Target, a thioredoxin from a Berkelbacteria bacterium: MSHVTSVTDAEFSTKVLEASKTKPVVVDFWAEWCGPCVAMAPTLEAVSAQFSDQVSFYKHNVDEQPLSPQQYSVMSIPTLIFFKNGLPASQLVGLVEKETLIKQVEQLIG
Starting binder, an antibody Fv with heavy and light variable domains: VH: EVQLVESGGGLVKPGGSLRLSCAASGYDYSLRMTHWVRQAPGKGLEWIGYIEADGTLLHYNEKFKTRFTISVDKAKNSAYLQMNSLRAEDTAVYYCTRAKKKRFASDYWGQGTLVTVSS VL: DIQMTQSPSSLSASVGDRVTITCRASEDILNFVAWYQQKPGKVPKLLIYDASTLHTGVPSRFSGTGSGTDYTLTISSLQPEDVATYFCQQVFGPPLTFGQGTKLEIK

Folding the sequences together gives this model.
């Protein structure tokens, strides 16, 4: 069972912004051509499974869904944006290690 | 028919500047990224950078980042390479290429334009 | 930066020979490899992407294999028109580095 599901530009307000007012949300901005994005996928899946009760995880394909990357000034990928209370709270740019991701998720929870 | 046509090459003195153009036709420009690649005479290929059709995603080989600027005019289906502070080692044929859908691999190459940097 | 070390730098083979060209990446590139052919006086042409997927219109005598850091381009039966310089490229991530090339000649 994958805990990292796709989110579209049309769904972003509901599944990410509004949802983050009650349960924090992490969005992975990625594309198929991005080697580091593909390399990070197993790490993201493992962390999402560990925190699934406390944080929702999505992936957002920047090729297919260009509006949200533009809105949040995503200028390189992979980029993880952490949402809480309807707003971006923090981000990690580039390929990150599992331990770094876990620490950031723990800080997001509080 | 897919075409990529580079222009703007020529002879320039060290320290000079040139602007290269890459005019694309025969495909939906908005769906493809464009690379700049160069090849010094008798040498191998060197990747310079890429840009997507609307300019949102752009990346340089750090070797060139301070002297070269890549830009795009989506309305003209054209990409540009502004080269400043040129050196003799910049002498090469400069290609623009089209990336394959959902990939970085270059599935179409222009004819190239020769830049010669010489006193 | 990911380096691509291509070998051999040049080779000479006879028509009908099986030809093998290798590339080694300095780190795992997850099959993000392209192979190009550049015939004398011509521009490069894509042969293979994703390490093993043959690009449209490329003759079936060309094939690609490999994984991790080691990748191979094979020509199963060399033809006269295959005289060219062959390049691998890692397309895992910028800078999208090329191998130095392999010049293939007919004996």
């Amino acid at each position: 069972m994958s805990h990292v599901t796709s989110v579209t530009d049309a769904e972003f307000s509901t599944k990410v912004l509004e949802a983050s007012k009650t349960k924090p949300v992490v969005v992975d901005f990625w594309a198929e051509w991005c080697g580091p994005c593909v390399a990070m996928a197993p790490t993201l899946e493992a962390v999402s499974a560990q925190f699934s009760d406390q944080v929702s995880f999505y992936k957002h394909n920047v090729d297919e869904q260009p509006l949200s990357p533009q809105q949040y000034s995503v200028m390189s990928i992979p980029t993880l944006i952490f949402f809480k209370n309807g707003l971006p709270a923090s981000q990690l740019v580039g390929l990150v290690e599992k331990e770094t991701l876990i620490k950031q998720v723990e800080q997001l929870i509080g | 028919e897919v075409q990529l046509v580079e222009s703007g090459g020529g002879l320039v003195k060290p320290g000079g500047s040139l602007r290269l153009s890459c005019a694309a036709s025969g495909y939906d420009y908005s769906l493809r990224m464009t690379h700049w690649v160069r090849q010094a005479p008798g040498k191998g290929l060197e990747w310079i950078g890429y840009i997507e059709a609307d300019g949102t995603l752009l990346h340089y080989n750090e070797k060139f980042k301070t002297r070269f600027t890549i830009s795009v005019d989506k309305a003209k289906n054209s990409a540009y390479l502004q080269m400043n502070s040129l050196r003799a080692e910049d002498t090469a044929v400069y290609y623009c290429t089209r990336a394959k859908k959902k990939r970085f691999a270059s599935d179409y190459w222009g004819q190239g334009t020769l830049v010669t940097v010489s006193s | 930066d990911i380096q691509m070390t291509q070998s051999p730098s040049s080779l000479s083979a006879s028509v009908g020979d099986r030809v093998t060209i290798t590339c080694r990446a300095s780190e795992d590139i997850l099959n993000f490899v392209a192979w190009y052919q550049q015939k004398p006086g011509k521009v490069p042409k894509l042969l293979i992407y994703d390490a093993s997927t043959l690009h449209t219109g490329v003759p079936s005598r060309f094939s690609g294999t490999g994984s991790g850091t080691d990748y191979t381009l094979t020509i199963s039966s060399l033809q006269p028109e295959d005289v060219a310089t062959y390049f691998c490229q890692q397309v895992f991530g910028p800078p999208l580095t090329f191998g130095q090339g392999t010049k293939l000649e007919i004996k």

Residues were numbered sequentially along each chain. Every statement about binding here came from computed structural models; nothing was measured.

Thioredoxins are small redox proteins with a conserved Trp-Cys-Gly-Pro-Cys active site, here target residues 33 to 37. The starting antibody was modelled over this motif. On the heavy chain, Met33, Leu57 and Phe104 lay against target Trp33, and Leu57 also reached target Met75. Heavy Lys102 formed salt bridges with target Glu32 and Glu64. On the light chain, Leu30 rested on target Ala39, Phe32 covered Trp33, Cys34, Gly35 and Val38, and Phe92 sat on Gly35, Pro36 and Ala39 while its backbone hydrogen-bonded to the backbone of Gly35. The site was thus mostly nonpolar, with acidic residues at its edge. In each step below, substitutions were made in the parent sequence, meaning the best design so far.

Step 1 was heavy Met33Glu + heavy Thr56Ser. Met33, in CDR-H1, lay against target Trp33; Thr56, in CDR-H2, made only slight contact with target Gln70. It seems that this pair, when placed in the parent sequence, was strongly unfavorable to predicted binding, and the parent was kept. The model gave no reliable placement for either new residue. A charged glutamate in place of a nonpolar side chain facing tryptophan is a likely contributor, but the two substitutions were not separated.

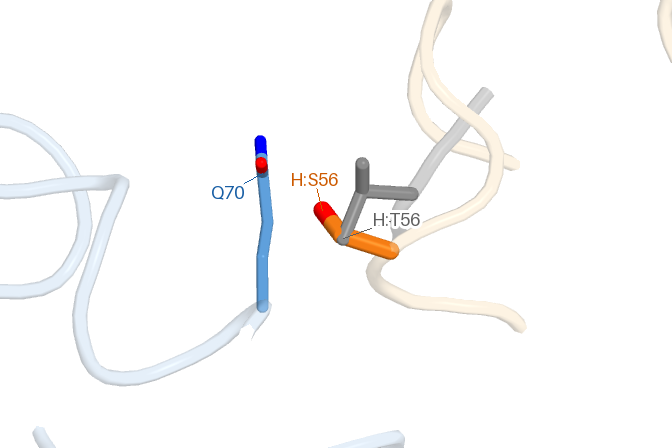
Heavy Thr56Ser near target Gln70, with the old side chain in gray, the new one in orange and the target residue in blue. These views use one predicted model apiece and draw its polar contacts as dashes; the text goes by what most predictions agree on, which may be fewer bonds.

Step 2 was light Val91Ala. Val91, in CDR-L3, was only at the margin of target Trp33. What the variant did to predicted binding, relative to the parent sequence, was reduce it, so valine stayed. Ala91 kept the same marginal contact, so the contacts do not explain the loss.

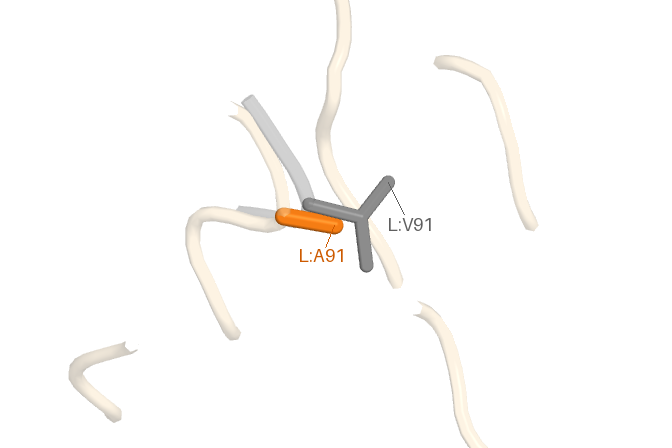
Light Val91Ala, with no target residue close enough to be drawn.

Step 3 was heavy Lys102Gly + heavy Arg103Lys, both in CDR-H3. Lys102 lay along target Glu32 and formed salt bridges with Glu32 and Glu64; Arg103 lightly touched Glu32 and Trp33. The likely effect was that predicted binding got much weaker, and the parent was unchanged. Neither new residue could be placed reliably. Glycine cannot supply the lost positive charge, which may account for the result, though this pair alone could not show which substitution mattered.

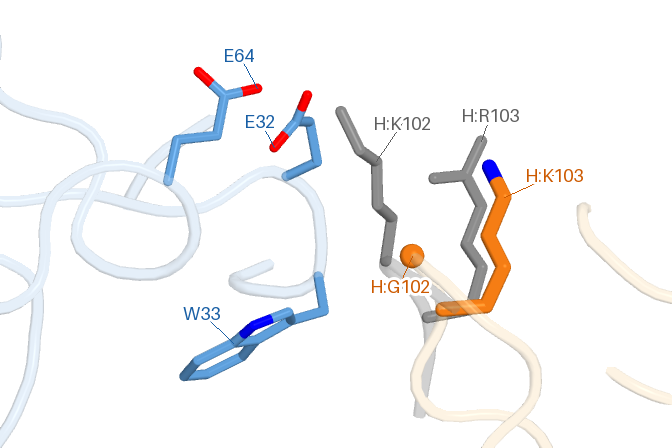
Heavy Lys102Gly and heavy Arg103Lys laid onto the earlier design's pose, with target Glu32, Trp33 and Glu64.

Step 4 was light Leu30Glu. Leu30, in CDR-L1, rested on target Ala39. The variant's predicted affinity for the target decreased sharply, and leucine was retained. No dependable position emerged for Glu30. A charged side chain probably suits the neighborhood of a small nonpolar alanine poorly.

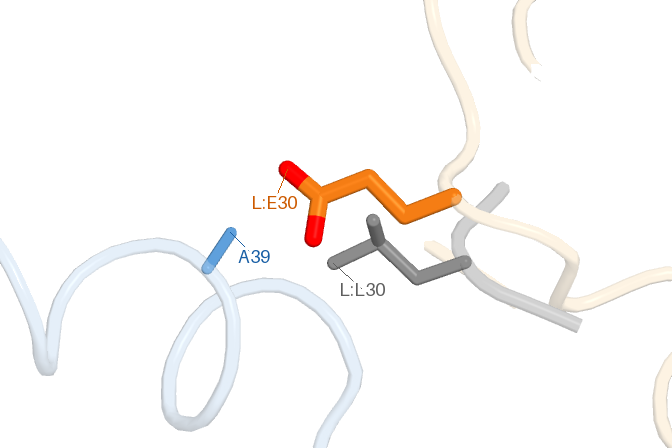
Light Leu30Glu beside target Ala39.

Step 5 was light Phe32Gly, also in CDR-L1. Phe32 covered target Trp33, Cys34, Gly35 and Val38. The computed binding call was a large loss, and phenylalanine stayed. Gly32 had no trustworthy placement; the likely reason is that glycine has no side chain to cover this surface.

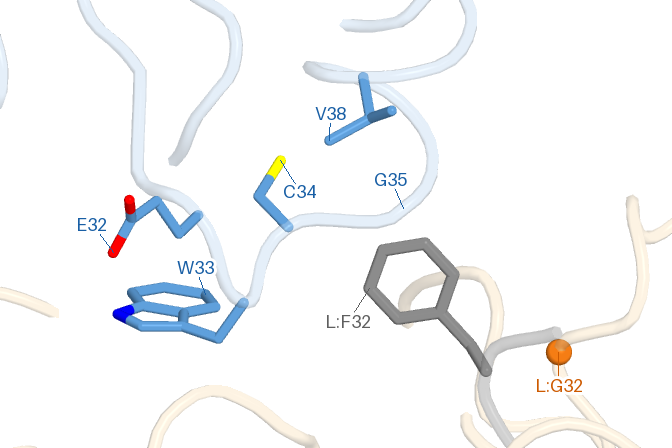
Light Phe32Gly at target Glu32, Trp33, Cys34, Gly35 and Val38.

Step 6 was heavy Asp54Glu + heavy Arg103Lys. Asp54, in CDR-H2, was just within reach of target Gln70, and Arg103 again lightly touched Glu32 and Trp33. It seems that the pair, when placed in the parent sequence, was inconsequential for predicted binding; neither substitution was carried forward. Glu54 kept its slight contact with Gln70, and Lys103 kept one with Trp33. Both exchanges preserved charge, which fits the small effect.

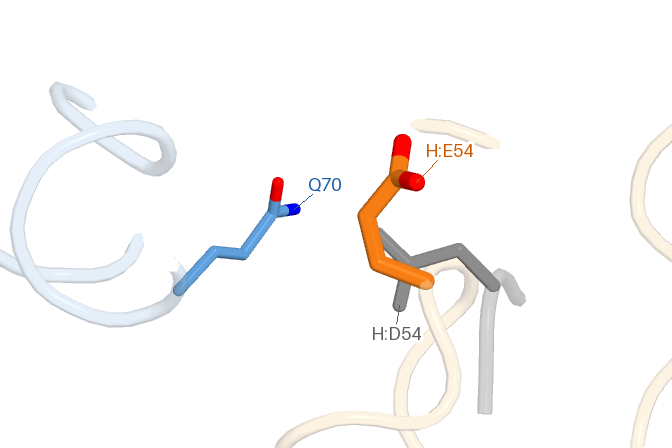
Heavy Asp54Glu near target Gln70.

Step 7 was heavy Lys102Gly alone. As before, Lys102 bridged target Glu32 and Glu64. What the variant did to predicted binding, relative to the parent sequence, was reduce it greatly, and lysine stayed. Gly102 again lacked a reliable placement. This isolated the substitution from step 3: losing Lys102 was damaging by itself, plausibly through loss of its positive charge.

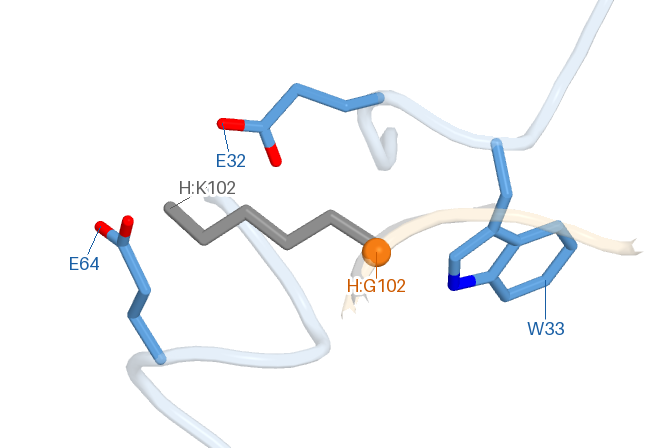
Heavy Lys102Gly laid onto the earlier design's pose, with target Glu32, Trp33 and Glu64.

Step 8 was heavy Glu52Arg. Glu52, in CDR-H2, had no steady contact with the target. The likely effect was that predicted binding got stronger, by a plain margin, and Arg52 entered the parent sequence. Its side chain formed a salt bridge with target Asp63 and a hydrogen bond to the backbone of Val62, while heavy Leu57 lost its contact with Met75. Replacing a negative charge with a positive one near an aspartate probably helped.

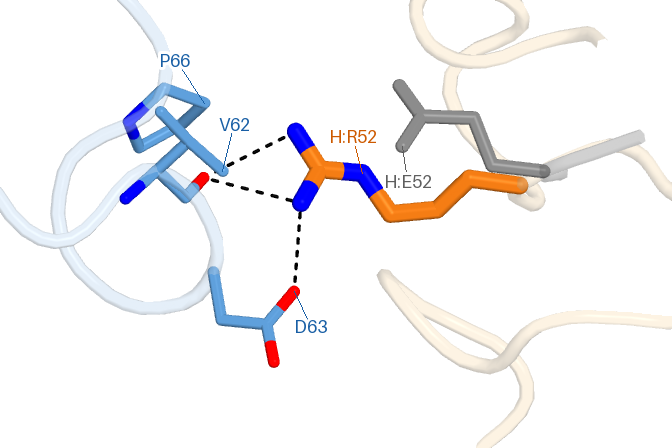
Heavy Glu52Arg near target Val62, Asp63 and Pro66.

Step 9 was light Phe32His. In the new parent, Phe32 covered target Cys34, Gly35 and Val38. The variant's predicted affinity for the target decreased markedly, and phenylalanine was kept. His32 had no dependable placement. Histidine is aromatic but smaller and more polar, so an aromatic ring alone was apparently not enough.

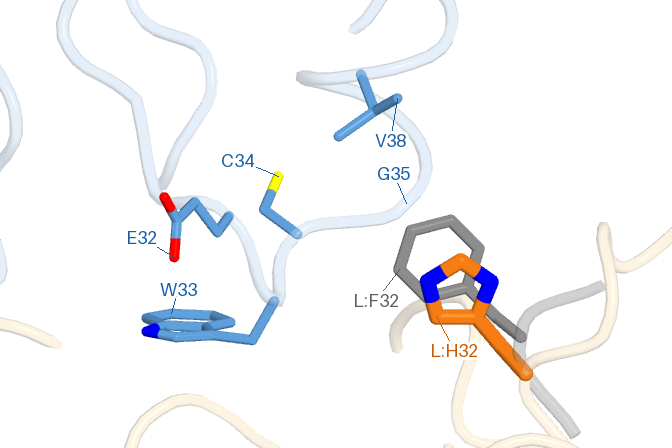
Light Phe32His at target Glu32, Trp33, Cys34, Gly35 and Val38.

Step 10 was heavy Tyr50Gln. Tyr50, in CDR-H2, made a light contact with target Trp33. The computed binding call was a loss, and tyrosine stayed. Gln50 had no steady target contact, although the backbone of heavy Lys102 gained a hydrogen bond with the backbone of Trp33. Losing an aromatic ring beside tryptophan may have outweighed that gain.

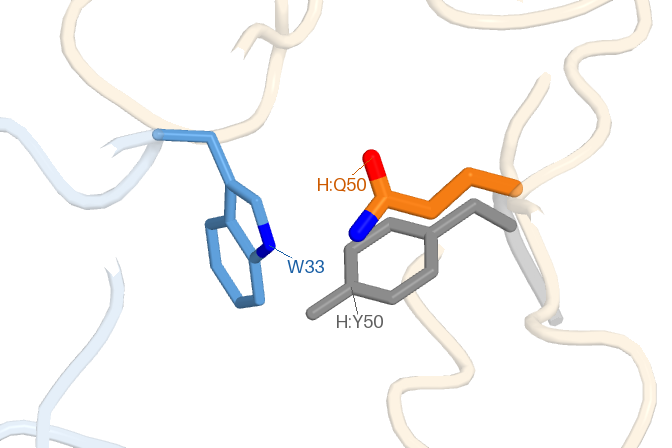
Heavy Tyr50Gln near target Trp33.

Step 11 was heavy Leu57Phe. Leu57, in CDR-H2, lay against target Trp33. It seems that this substitution, when placed in the parent sequence, was strongly favorable to predicted binding, and Phe57 was carried forward. Phe57 contacted a different patch: Val62, Met75, Ser76 and Ile77. Heavy Asp54 also gained a hydrogen bond to Gln70, and the Lys102 backbone gained one with the backbone of Trp33. The larger aromatic side chain probably covered more nonpolar surface.

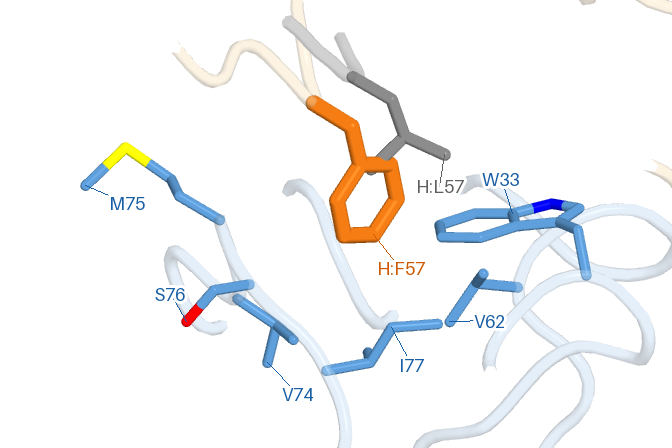
Heavy Leu57Phe near target Trp33, Val62, Val74, Met75, Ser76 and Ile77.

Step 12 was heavy Met33Gln + heavy Phe57Asn. Met33 lay against target Trp33, and Phe57 filled the patch just described. What the pair did to predicted binding, relative to the parent sequence, was reduce it severely, so both parent residues stayed. Gln33 only grazed Trp33, and Asn57 moved onto it. Heavy Leu31 lost Pro66, Asp54 lost its hydrogen bond to Gln70, and Arg52 exchanged its hydrogen bond to the Val62 backbone for one to the Asp63 backbone. Two nonpolar side chains had become polar, a likely cause, but their shares could not be separated.

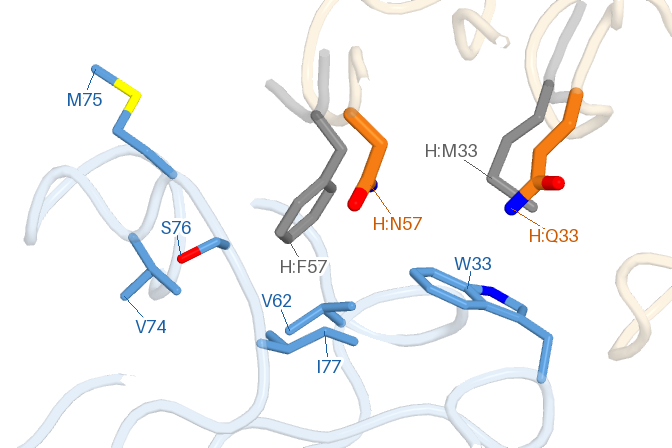
Heavy Met33Gln and heavy Phe57Asn near target Trp33, Val62, Val74, Met75, Ser76 and Ile77.

Step 13 was heavy Arg103Ile. Arg103 made light contact with target Glu32 and Trp33. The likely effect was that predicted binding got neither stronger nor weaker, and arginine was kept. Ile103 still brushed Trp33. Contacts this slight probably contributed little.

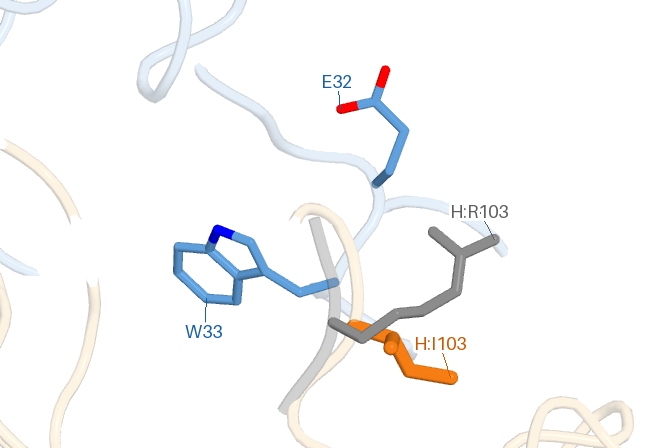
Heavy Arg103Ile near target Glu32 and Trp33.

Step 14 was heavy Phe57Leu + heavy Arg103Lys. Phe57 covered Val62, Met75, Ser76 and Ile77 of the target, while Arg103 lightly touched Glu32 and Trp33. The variant's predicted affinity for the target decreased by a wide margin, and the parent stood. Leu57 returned to Trp33, Lys103 stayed at its margin, light Phe32 gained contact with Trp33, and the Lys102 backbone hydrogen bond was lost. Step 11 had isolated the same leucine-phenylalanine difference, so the loss of Phe57 is the likelier cause.

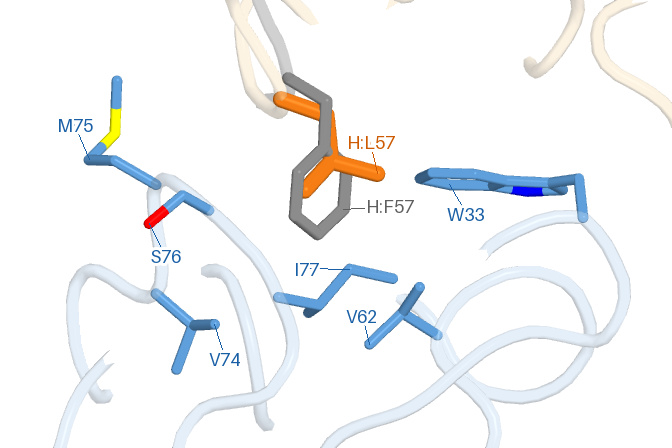
Heavy Phe57Leu near target Trp33, Val62, Val74, Met75, Ser76 and Ile77.

Step 15 was heavy Arg103Trp + light Phe32His. Arg103 had its usual light contacts with Glu32 and Trp33, and Phe32 covered Cys34, Gly35 and Val38. The computed binding call was a large loss, and neither substitution was kept. Trp103 only skimmed target Trp33, while His32 retained Gly35 alone. The histidine had already failed in the predictions by itself in step 9, so it probably contributed; the effect of Trp103 remained unresolved.

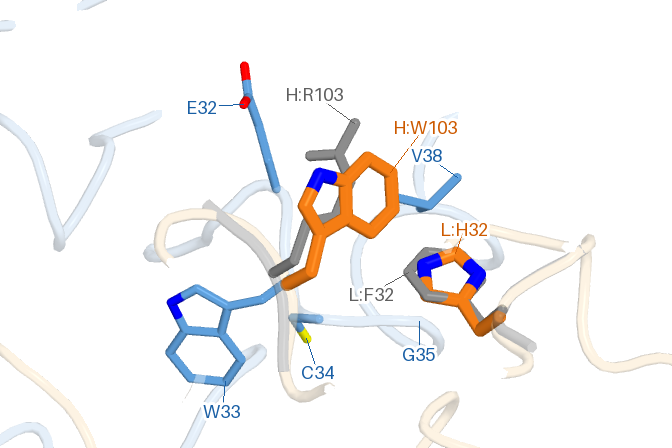
Heavy Arg103Trp and light Phe32His near target Glu32, Trp33, Cys34, Gly35 and Val38.

Step 16 was heavy Phe57Val. Phe57 still covered target Val62, Met75, Ser76 and Ile77. It seems that this substitution, when placed in the parent sequence, was strongly unfavorable to predicted binding, and phenylalanine stayed. Val57 contacted Trp33 instead. The Leu31 contact with Pro66 and the hydrogen bonds from Arg52 to the Val62 backbone and from Asp54 to Gln70 disappeared. Valine is nonpolar but probably too small to cover the same patch.

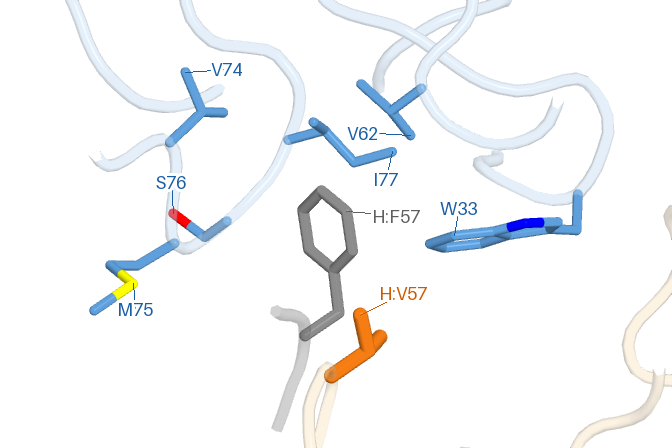
Heavy Phe57Val near target Trp33, Val62, Val74, Met75, Ser76 and Ile77.

Step 17 was heavy Thr56Phe + light Gly93Asp. Thr56, in CDR-H2, hydrogen-bonded to target Gln70; Gly93, in CDR-L3, had no steady contact. What the pair did to predicted binding, relative to the parent sequence, was improve it plainly, and both substitutions were carried forward. Phe56 spread over Pro69, Gln70, Ser73, Val74 and Met75, while Asp93 rested against Pro36. The broad contact of the large phenylalanine may have helped, but the pair was never separated.

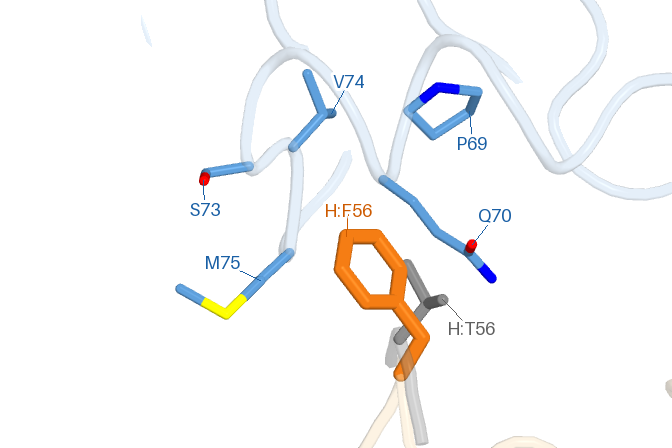
Heavy Thr56Phe near target Pro69, Gln70, Ser73, Val74 and Met75.

Step 18 was light Phe32Trp. Phe32 covered target Cys34, Gly35 and Val38. The likely effect was that predicted binding got weaker, by a plain margin, and phenylalanine remained. Trp32 kept those contacts and added Trp33, while the backbone hydrogen bond with Trp33 passed from heavy Lys102 to heavy Lys101. The added contact did not translate into a predicted gain; tryptophan may simply be too large here.

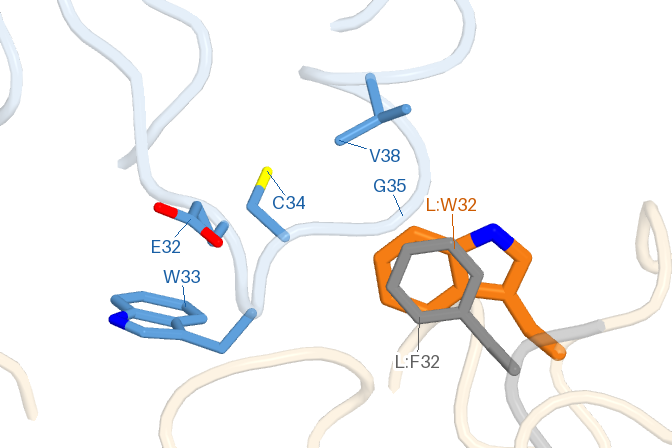
Light Phe32Trp at target Glu32, Trp33, Cys34, Gly35 and Val38.

The overall best was therefore the parent sequence left by step 17, carrying heavy Glu52Arg, Thr56Phe and Leu57Phe plus light Gly93Asp. It was predicted to bind far better than the starting antibody: VH: EVQLVESGGGLVKPGGSLRLSCAASGYDYSLRMTHWVRQAPGKGLEWIGYIRADGFFLHYNEKFKTRFTISVDKAKNSAYLQMNSLRAEDTAVYYCTRAKKKRFASDYWGQGTLVTVSS VL: DIQMTQSPSSLSASVGDRVTITCRASEDILNFVAWYQQKPGKVPKLLIYDASTLHTGVPSRFSGTGSGTDYTLTISSLQPEDVATYFCQQVFDPPLTFGQGTKLEIK

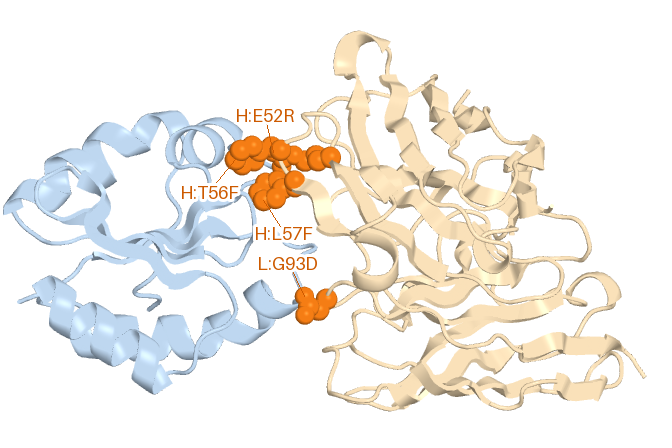
The whole final complex, with the target in pale blue, the binder in pale orange and the side chains that differ from the start as orange spheres.

The predictions favored a binder that covered the nonpolar surface around the active site and placed positive charge at its acidic edge. Heavy position 57 had the clearest preference: phenylalanine far outperformed leucine and valine, and asparagine also fared badly, though only alongside a change at Met33. Light position 32 likewise favored phenylalanine; glycine and histidine were much worse, and tryptophan was worse despite touching more. Light Leu30 was best left nonpolar, since glutamate was heavily penalized.

For charge, the predictions favored heavy Lys102 facing target Glu32 and Glu64, and heavy Arg52 facing target Asp63. Glycine at 102 was costly, and glutamate at 52 was inferior to arginine. Heavy Tyr50 and light Val91 were also worth keeping, though the contacts did not explain the preference for Val91. Heavy Met33 probably should stay nonpolar, but both polar replacements were tested only in pairs. Heavy Phe56 and light Asp93 were favored together, with their separate value unknown.

Heavy Arg103 was more permissive: isoleucine alone changed little, as did lysine paired with Asp54Glu. Such a position is a poor place to expect large gains. The predictions advise against polar or undersized side chains on the nonpolar patches, against removing Lys102, and against assuming that a bigger side chain or an extra contact must mean stronger binding.